The target is a TPR repeat protein from Acidobacteriota.

Target sequence: MSEARQLAEDHYYAALDLYADGNAEGAIAKYREAVEADATFVDALHGLARVYQDLSRFDEAIATAKRIAEVDPDDVLAHTSLSILYQKKGMIPEAEEESNRARILGWKQQLKQGKQ

Starting nanobody sequence: EVQLLESGGGEVQPGGSLRLSCAASGFTFRSYFMSWYRQAPGKQREWVSTIRGSRYTRYAESVKGRFTISRDNAKNTLYLQMSSLRAEDTAVYYCAKNSHFFFGPYGSPDSWGQGTLVTVKP

Folding the sequences together gives this model.
Amino acid sequence: MSEARQLAEDHYYAALDLYADGNAEGAIAKYREAVEADATFVDALHGLARVYQDLSRFDEAIATAKRIAEVDPDDVLAHTSLSILYQKKGMIPEAEEESNRARILGWKQQLKQGKQ
Amino acid sequence: EVQLLESGGGEVQPGGSLRLSCAASGFTFRSYFMSWYRQAPGKQREWVSTIRGSRYTRYAESVKGRFTISRDNAKNTLYLQMSSLRAEDTAVYYCAKNSHFFFGPYGSPDSWGQGTLVTVKP
């Protein structure tokens, strides 16, 4: 594991504790530090998007979820998250498009697991 | 299919110790947050402890210092070492698999075991 990833994980774990203790803004800061240390650490991006979603900061949650899909185009949860977020903003066509993408990716992942 | 099978429950005197195990299969065990929950008679299920990797552990205040969560990734097994047991620890203990990427204030379980009963005699 690289030094950058290890630092990112340390920040990620700190964010988890801060959020669990009710400090959402502190958690956001630590998630952002994790992403700065390793921009490909999708665990931190998922955590960040979820905190933004819980705070109803939907534009920030959407931008974060889009970053996840850029880092890992096969990430089913990124598209599920986008669908939910677009629904909360009343953007129904976009929500449906993302829901369909999540379903297709989920089928592909089930086929891979079944063939292993 | 995700499978979680708890074992190690039983009766114990106050102050005693037990070690619970949870055999896991159907997913990449080492990649996930794993948790213990418990449900006492007549109460809602409550979070006990969570572990991810080798460095991240978290405990409910009521068990801190008495319980230790651990995992053996080679054996796909989650453990809960319980010490200094009290009557209020009597419950069915559940192994839970959390979301791969996020652990909220109460955990994010997506799969559960069948449970193992721990009874601490009065």
């Amino acid at each position: 594991m690289s030094e950058a990833r290890q630092l990112a994980e340390d920040h990620y774990y700190a964010a988890l504790d801060l959020y669990a203790d009710g400090n959402a803004e502190g958690a956001i800061a630590k998630y952002r530090e994790a992403v700065e240390a390793d921009a490909t650490f999708v665990d931190a991006l998922h955590g960040l998007a979820r905190v933004y979603q819980d705070l109803s900061r939907f534009d920030e949650a959407i931008a974060t979820a889009k970053r996840i899909a850029e880092v890992d185009p096969d990430d089913v949860l990124a598209h599920t998250s986008l669908s939910i977020l677009y629904q909360k903003k009343g953007m129904i066509p976009e929500a449906e498009e993302e829901s369909n993408r999540a379903r297709i990716l989920g089928w592909k992942q089930q086929l891979k697991q079944g063939k292993q | 299919e995700v499978q979680l099978l708890e074992s190690g429950g039983g009766e114990v005197q106050p102050g005693g110790s037990l070690r619970l195990s949870c055999a896991a299969s159907g997913f990449t065990f080492r990649s996930y947050f794993m948790s213990w929950y418990r449900q006492a008679p007549g109460k809602q299920r409550e979070w006990v402890s969570t572990i991810r990797g080798s460095r991240y552990t978290r405990y409910a205040e009521s068990v801190k210092g008495r319980f230790t969560i651990s995992r053996d990734n080679a054996k796909n097994t989650l453990y809960l070492q319980m010490s200094s047991l009290r009557a209020e620890d009597t419950a069915v203990y559940y192994c839970a698999k959390n979301s791969h990427f996020f652990f909220g204030p109460y955990g994010s379980p997506d799969s559960w075991g069948q449970g193992t009963l721990v009874t601490v005699k009065p």

All structures and binding outcomes here are computational predictions, not measurements.

## Round 1: F33W/F102E

Binder Phe33, in CDR1, lies against target Tyr12 and Leu16, and binder Phe102, in CDR3, against target Gly47 and Arg50. F33W/F102E is predicted to bind worse than the starting design, which remains the running best. The variant has no reliable pose. A larger ring may crowd the surface, or glutamate may be costly to bury, even near an arginine.

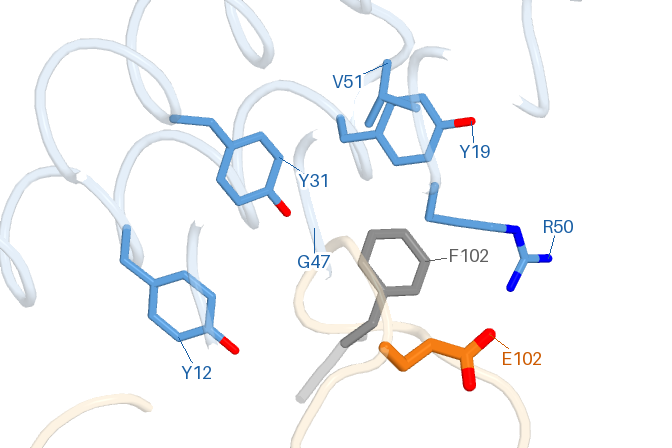
F102E overlaid on the earlier pose, with the old side chain gray, the new one orange, and target residues including Gly47 and Arg50 blue. These views use one predicted model apiece and draw its polar contacts as dashes; the text counts only contacts that most of the models share.

## Round 2: G53N/F103Y

Binder Gly53, in CDR2, has no lasting target contact, and Phe103, in CDR3, only grazes target Leu16. G53N/F103Y is predicted to stabilize the complex and becomes the running best. Asn53 hydrogen-bonds to target Tyr13, and Tyr103 rests against target Arg50. These gains apparently outweigh the loss of two binder salt bridges (Arg52 to target Asp43, Arg58 to target Asp21) and of Phe102's packing against target Arg50.

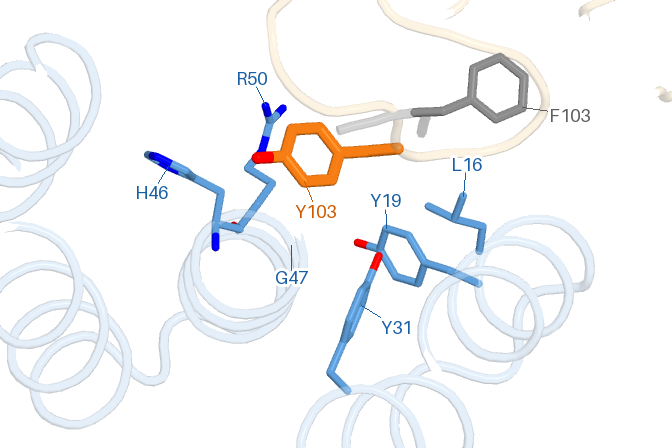
F103Y with target Leu16, Tyr19, His46 and Arg50.

## Round 3: N53F/P105F

N53F/P105F replaces the asparagine bonded to target Tyr13 and a CDR3 proline that brushes target Ala20. The pair is predicted to destabilize the complex severely and is dropped. No dependable pose emerges. Phenylalanine cannot supply the side-chain hydrogen bond, and removing proline may loosen the loop.

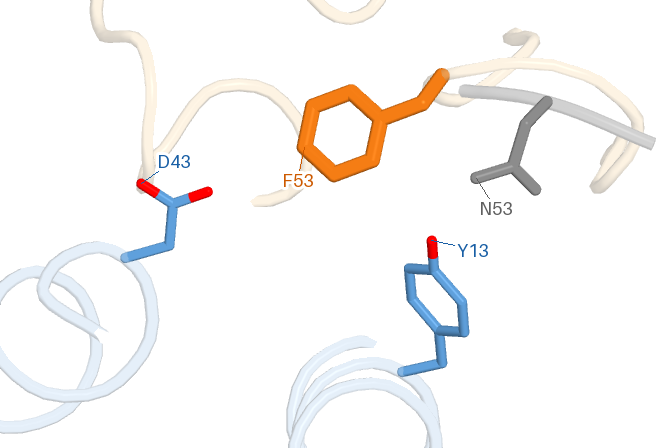
N53F overlaid on the earlier pose, with target Tyr13 and Asp43.

## Round 4: N53I/H100Y

Binder Asn53, the partner of target Tyr13, now changes alongside CDR3 His100, which lightly touches target Asp43 and Leu77. Predicted to bind far worse, N53I/H100Y is set aside. Its placement is uncertain, but isoleucine's lack of a polar group or tyrosine's extra bulk could be responsible.

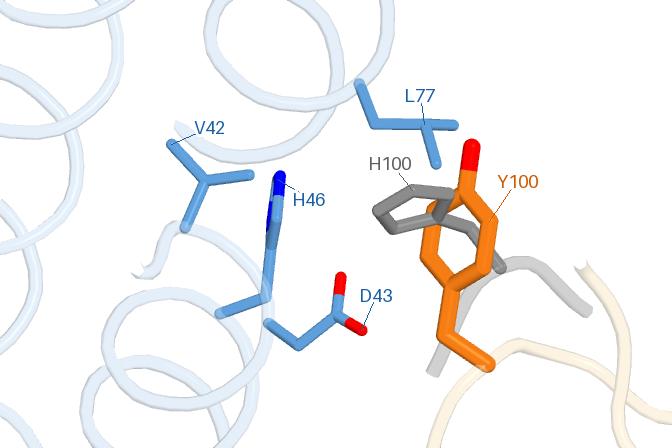
H100Y overlaid on the earlier pose, with target Val42, Asp43, His46 and Leu77.

## Round 5: R58G/G104I

In the binder, CDR2 Arg58 forms a salt bridge with target Asp17, while CDR3 Gly104 has no regular partner. R58G/G104I is predicted to bind much worse, so the running best stands. The variant cannot be placed reliably. Deleting a charge pair is a plausible cause, as is forcing a branched side chain into a flexible loop.

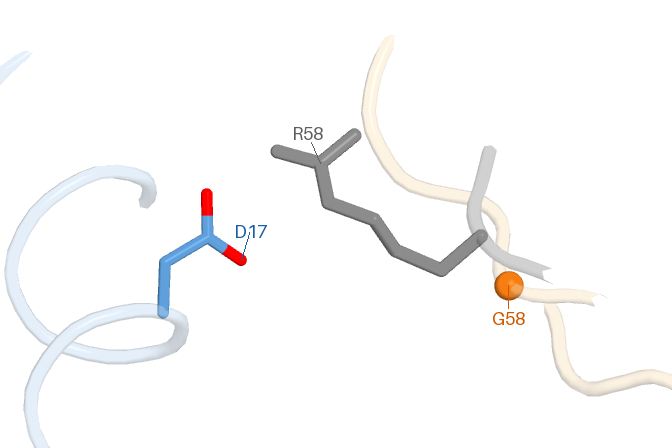
R58G with target Asp17.

## Round 6: Y56L/Y103N

Y56L/Y103N removes two binder rings: CDR2 Tyr56, which covers target Tyr13 and Leu16 and hydrogen-bonds to target Asp17, and Tyr103, which meets target Arg50. The mutations are predicted to destabilize the complex greatly and are not kept. No clear pose results. Both replacements offer less packing surface, and leucine has no hydroxyl for the aspartate, which may explain the decline.

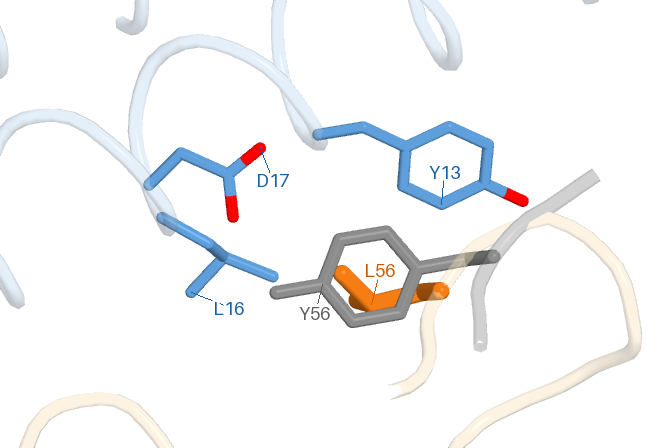
Y56L with target Tyr13, Leu16 and Asp17.

## Round 7: F102Y/G107D

Binder Phe102 now only skims target Tyr12, Leu16 and Tyr31, and Gly107, also in CDR3, makes no persistent contact. With F102Y/G107D the nanobody is predicted to bind better, and both mutations carry forward. Tyr102 packs against target Leu16 and makes a backbone hydrogen bond to target Tyr12. Asp107 forms a salt bridge with target Arg50, and binder Arg58 regains target Asp21. Closer packing and complementary charge may both contribute.

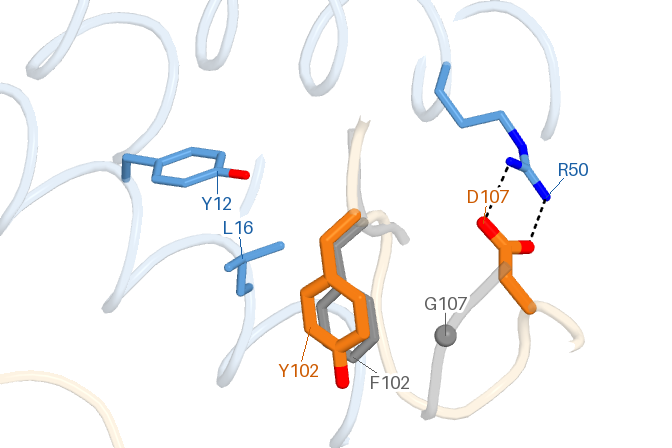
F102Y/G107D with target Tyr12, Leu16 and Arg50.

## Round 8: R58D/F101Y

Binder Arg58 pairs with target Asp17 and Asp21, and CDR3 Phe101 sits against target Asp43, His46 and Leu77. R58D/F101Y is predicted to bind far worse and is discarded. Although no trustworthy pose is available, an aspartate facing two others would probably be repelled. The added hydroxyl's effect cannot be separated from this.

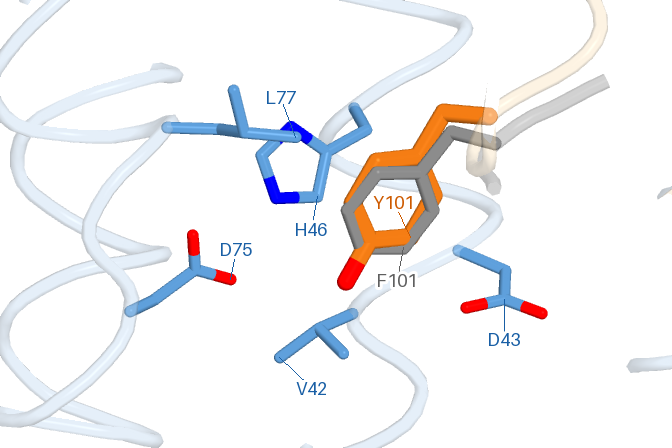
F101Y with target Asp43, His46, Asp75 and Leu77.

## Round 9: R52Y/R55N

Binder Arg52 and Arg55, in CDR2, both lean on target Tyr13, and Arg55 also forms salt bridges with target Glu9 and Asp10. R52Y/R55N is predicted to destabilize the complex strongly, leaving the running best unchanged. The new contacts are unresolved, but neutral side chains probably suit this acidic surface less well.

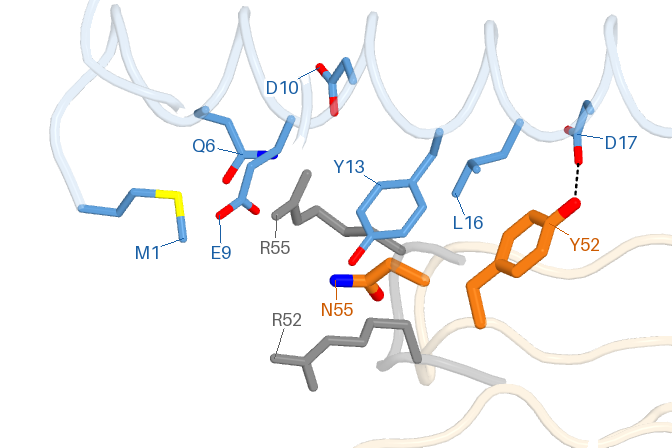
R52Y/R55N with target Glu9, Asp10, Tyr13 and their neighbors.

## Round 10: N53Y/Y56D

N53Y/Y56D alters the binder's hydrogen-bond partners for target Tyr13 and Asp17, respectively; the old Tyr56 also packs along target Tyr13, Leu16 and Asp17. The variant is predicted to bind much worse and is rejected. It finds no convincing pose. Aspartate would trade a broad ring for a negative charge near target Asp17, and tyrosine may fit poorly at position 53.

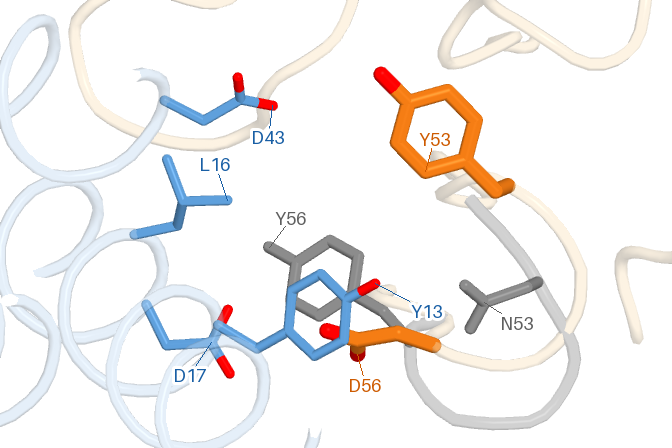
N53Y/Y56D overlaid on the earlier pose, with target Tyr13, Leu16, Asp17 and Asp43.

## Round 11: Y103E/D107P

Binder Tyr103 rests on target Gly47 and Arg50, and binder Asp107 pairs with that arginine. Y103E/D107P is predicted to destabilize the complex severely and is not retained. Glu103 only grazes target Leu16, Tyr19 and Arg50, and Pro107 has no steady partner. Binder Arg52 recovers target Asp43, while Arg58 loses target Asp21. The relocated negative charge appears to replace neither the ring nor the salt bridge.

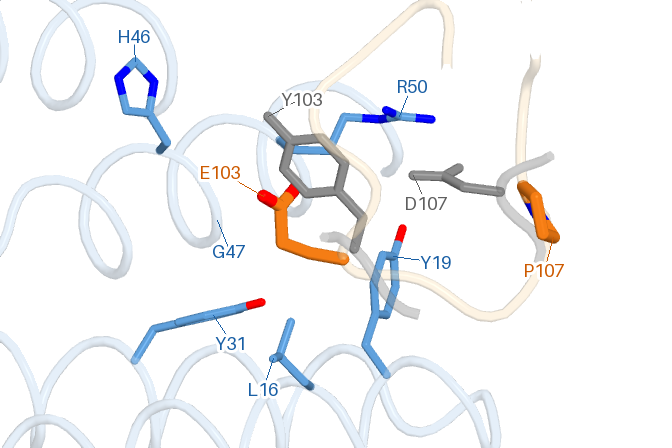
Y103E/D107P with target Leu16, Tyr19, Gly47 and Arg50.

## Round 12: R55G/Y106F

Binder Arg55 engages target Glu9, Asp10 and Tyr13, and CDR3 Tyr106 lies against target Ala20. R55G/Y106F is predicted to bind far worse, and the running best holds. The pose is undetermined. Losing the entire arginine side chain seems a likelier cause than losing a hydroxyl, though neither is tested alone.

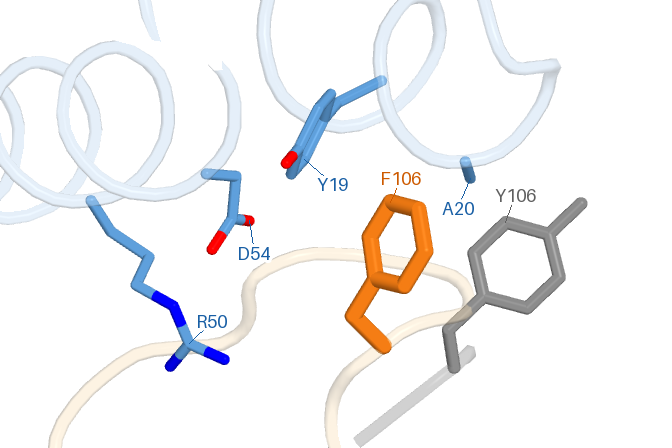
Y106F with target Tyr19, Ala20, Arg50 and Asp54.

## Round 13: Y103F/D107G

Y103F/D107G restores two starting residues, replacing the tyrosine on target Gly47 and Arg50 and the aspartate paired with Arg50. The reversion is predicted to bind worse and is dropped. Phe103 packs against target His46, Gly47 and Arg50, but Gly107 makes no lasting contact, and binder Tyr56 stops packing against target Asp17. Because the ring at 103 stays engaged, the missing salt bridge is the more likely cause.

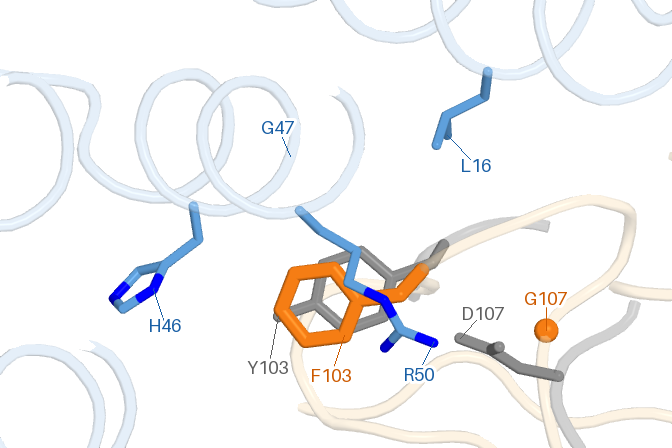
Y103F/D107G with target Leu16, His46, Gly47 and Arg50.

## Round 14: R52N/R55L

R52N/R55L replaces both binder arginines lying on target Tyr13, including the one paired with target Glu9 and Asp10. It is predicted to destabilize the complex greatly and goes no further. No reliable pose is found. Leucine could offer packing but no charge, suggesting again that this patch favors positive side chains.

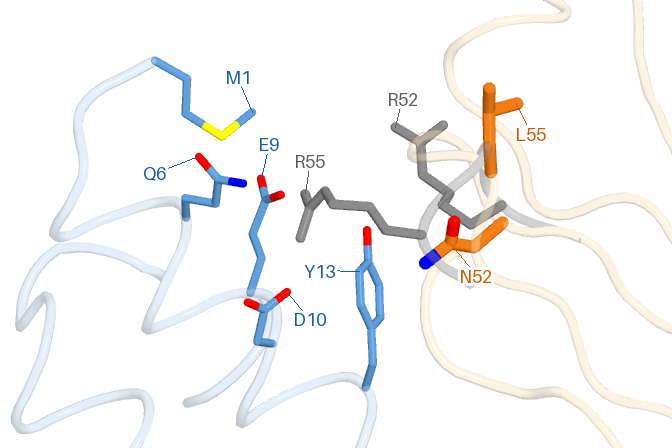
R52N/R55L overlaid on the earlier pose, with target Glu9, Asp10 and Tyr13.

## Round 15: Y103R/D107S

Binder Tyr103 and Asp107 meet target Arg50 through packing and a salt bridge, respectively. Y103R/D107S is predicted to bind worse than the running best and is not adopted. The pose shifts, Ser107 has no stable partner, and Arg103 sits near target Arg50, probably replacing attraction with repulsion. Binder Tyr102 gains target Asp43 and His46, while binder Tyr56, Arg58 and Phe101 lose contacts.

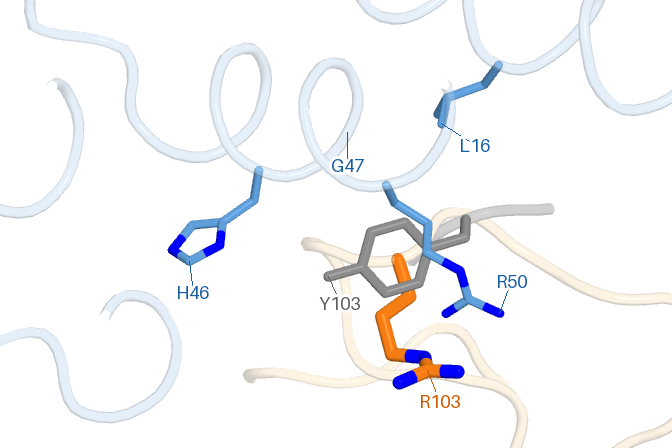
Y103R with target Leu16, His46, Gly47 and Arg50.

## Round 16: N53R/D107W

Binder Asn53 hydrogen-bonds to target Tyr13, and Asp107 pairs with target Arg50. N53R/D107W is predicted to bind far worse and is discarded. Yet Arg53 keeps the hydrogen bond and adds a salt bridge to target Glu9, Trp107 lies against target Arg50, and binder Arg52 regains target Asp43. Binder Phe101 leaves target Asp43, His46 and Leu77, with binder Tyr102 taking over the first two. The lost charge pair at 107 may matter, but the contacts do not explain so large a decline.

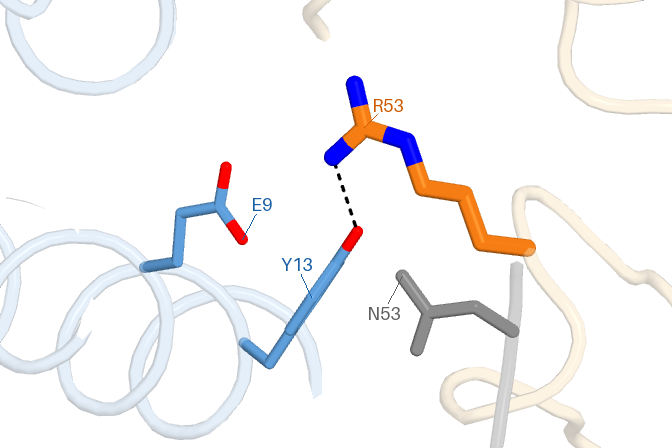
N53R with target Glu9 and Tyr13.

## Round 17: G104D/Y106F

Binder Gly104 brushes target Leu16, and Tyr106 rests on target Ala20. G104D/Y106F is predicted to stabilize the complex and becomes the running best. Asp104 only grazes target Tyr19, and Phe106 stays on Ala20. The pose shifts: binder Arg52 pairs with target Asp43, and Tyr102 packs against target Asp43 and His46. Binder Tyr56 and Phe101 lose packing with target Asp17 and Asp43, respectively, and Arg58 loses target Asp21. The mutated residues' own contacts explain little, so the benefit may come from the repositioning.

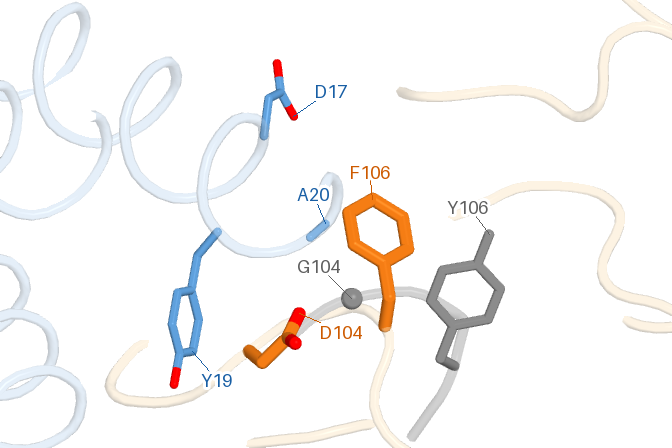
G104D/Y106F, with the previous binder overlaid on the new pose, beside target Asp17, Tyr19 and Ala20.

## Final design and target preferences

The overall best design is G53N/F102Y/F103Y/G104D/Y106F/G107D. It is predicted to bind far better than the start, with moderate confidence in the modelled interface.

Final sequence: EVQLLESGGGEVQPGGSLRLSCAASGFTFRSYFMSWYRQAPGKQREWVSTIRNSRYTRYAESVKGRFTISRDNAKNTLYLQMSSLRAEDTAVYYCAKNSHFYYDPFDSPDSWGQGTLVTVKP

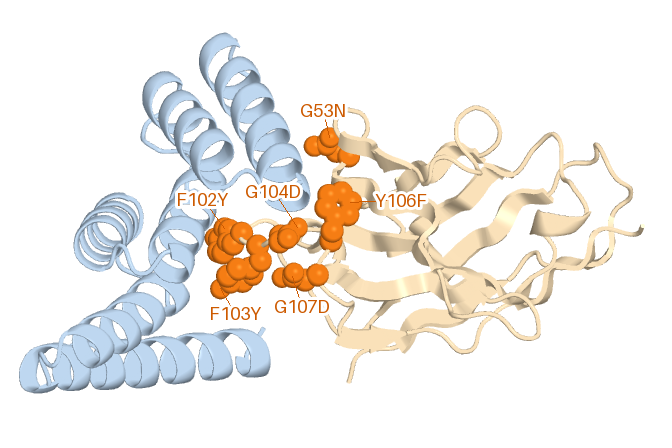
The final complex, with the target pale blue, the binder pale orange and side chains that differ from the start as orange spheres.

Because mutations come in pairs, preferences at single positions are inferences. In CDR2, the predictions favor arginines facing the target's acids: binder Arg52 with target Asp43, Arg55 with Glu9 and Asp10, and Arg58 with Asp17. They also favor tyrosine at 56, which covers target Tyr13 and Leu16 while hydrogen-bonding to Asp17, and a compact polar asparagine at 53 for target Tyr13.

Elsewhere, the favored contacts are mostly rings: binder Phe33 and Pro105 on target Leu16, Tyr102 on target Asp43, His46 and Leu77, and Phe106 on target Ala20. Near target Arg50, the comparisons favor an aromatic residue at binder position 103 and aspartate at 107, although neither is among the main contacts of the final pose.

The predictions disfavor removing or reversing the CDR2 positive charges, replacing the rings at 56 and 103 with nonaromatic side chains, putting bulky or hydrophobic residues at 53, and bringing positive charge close to target Arg50.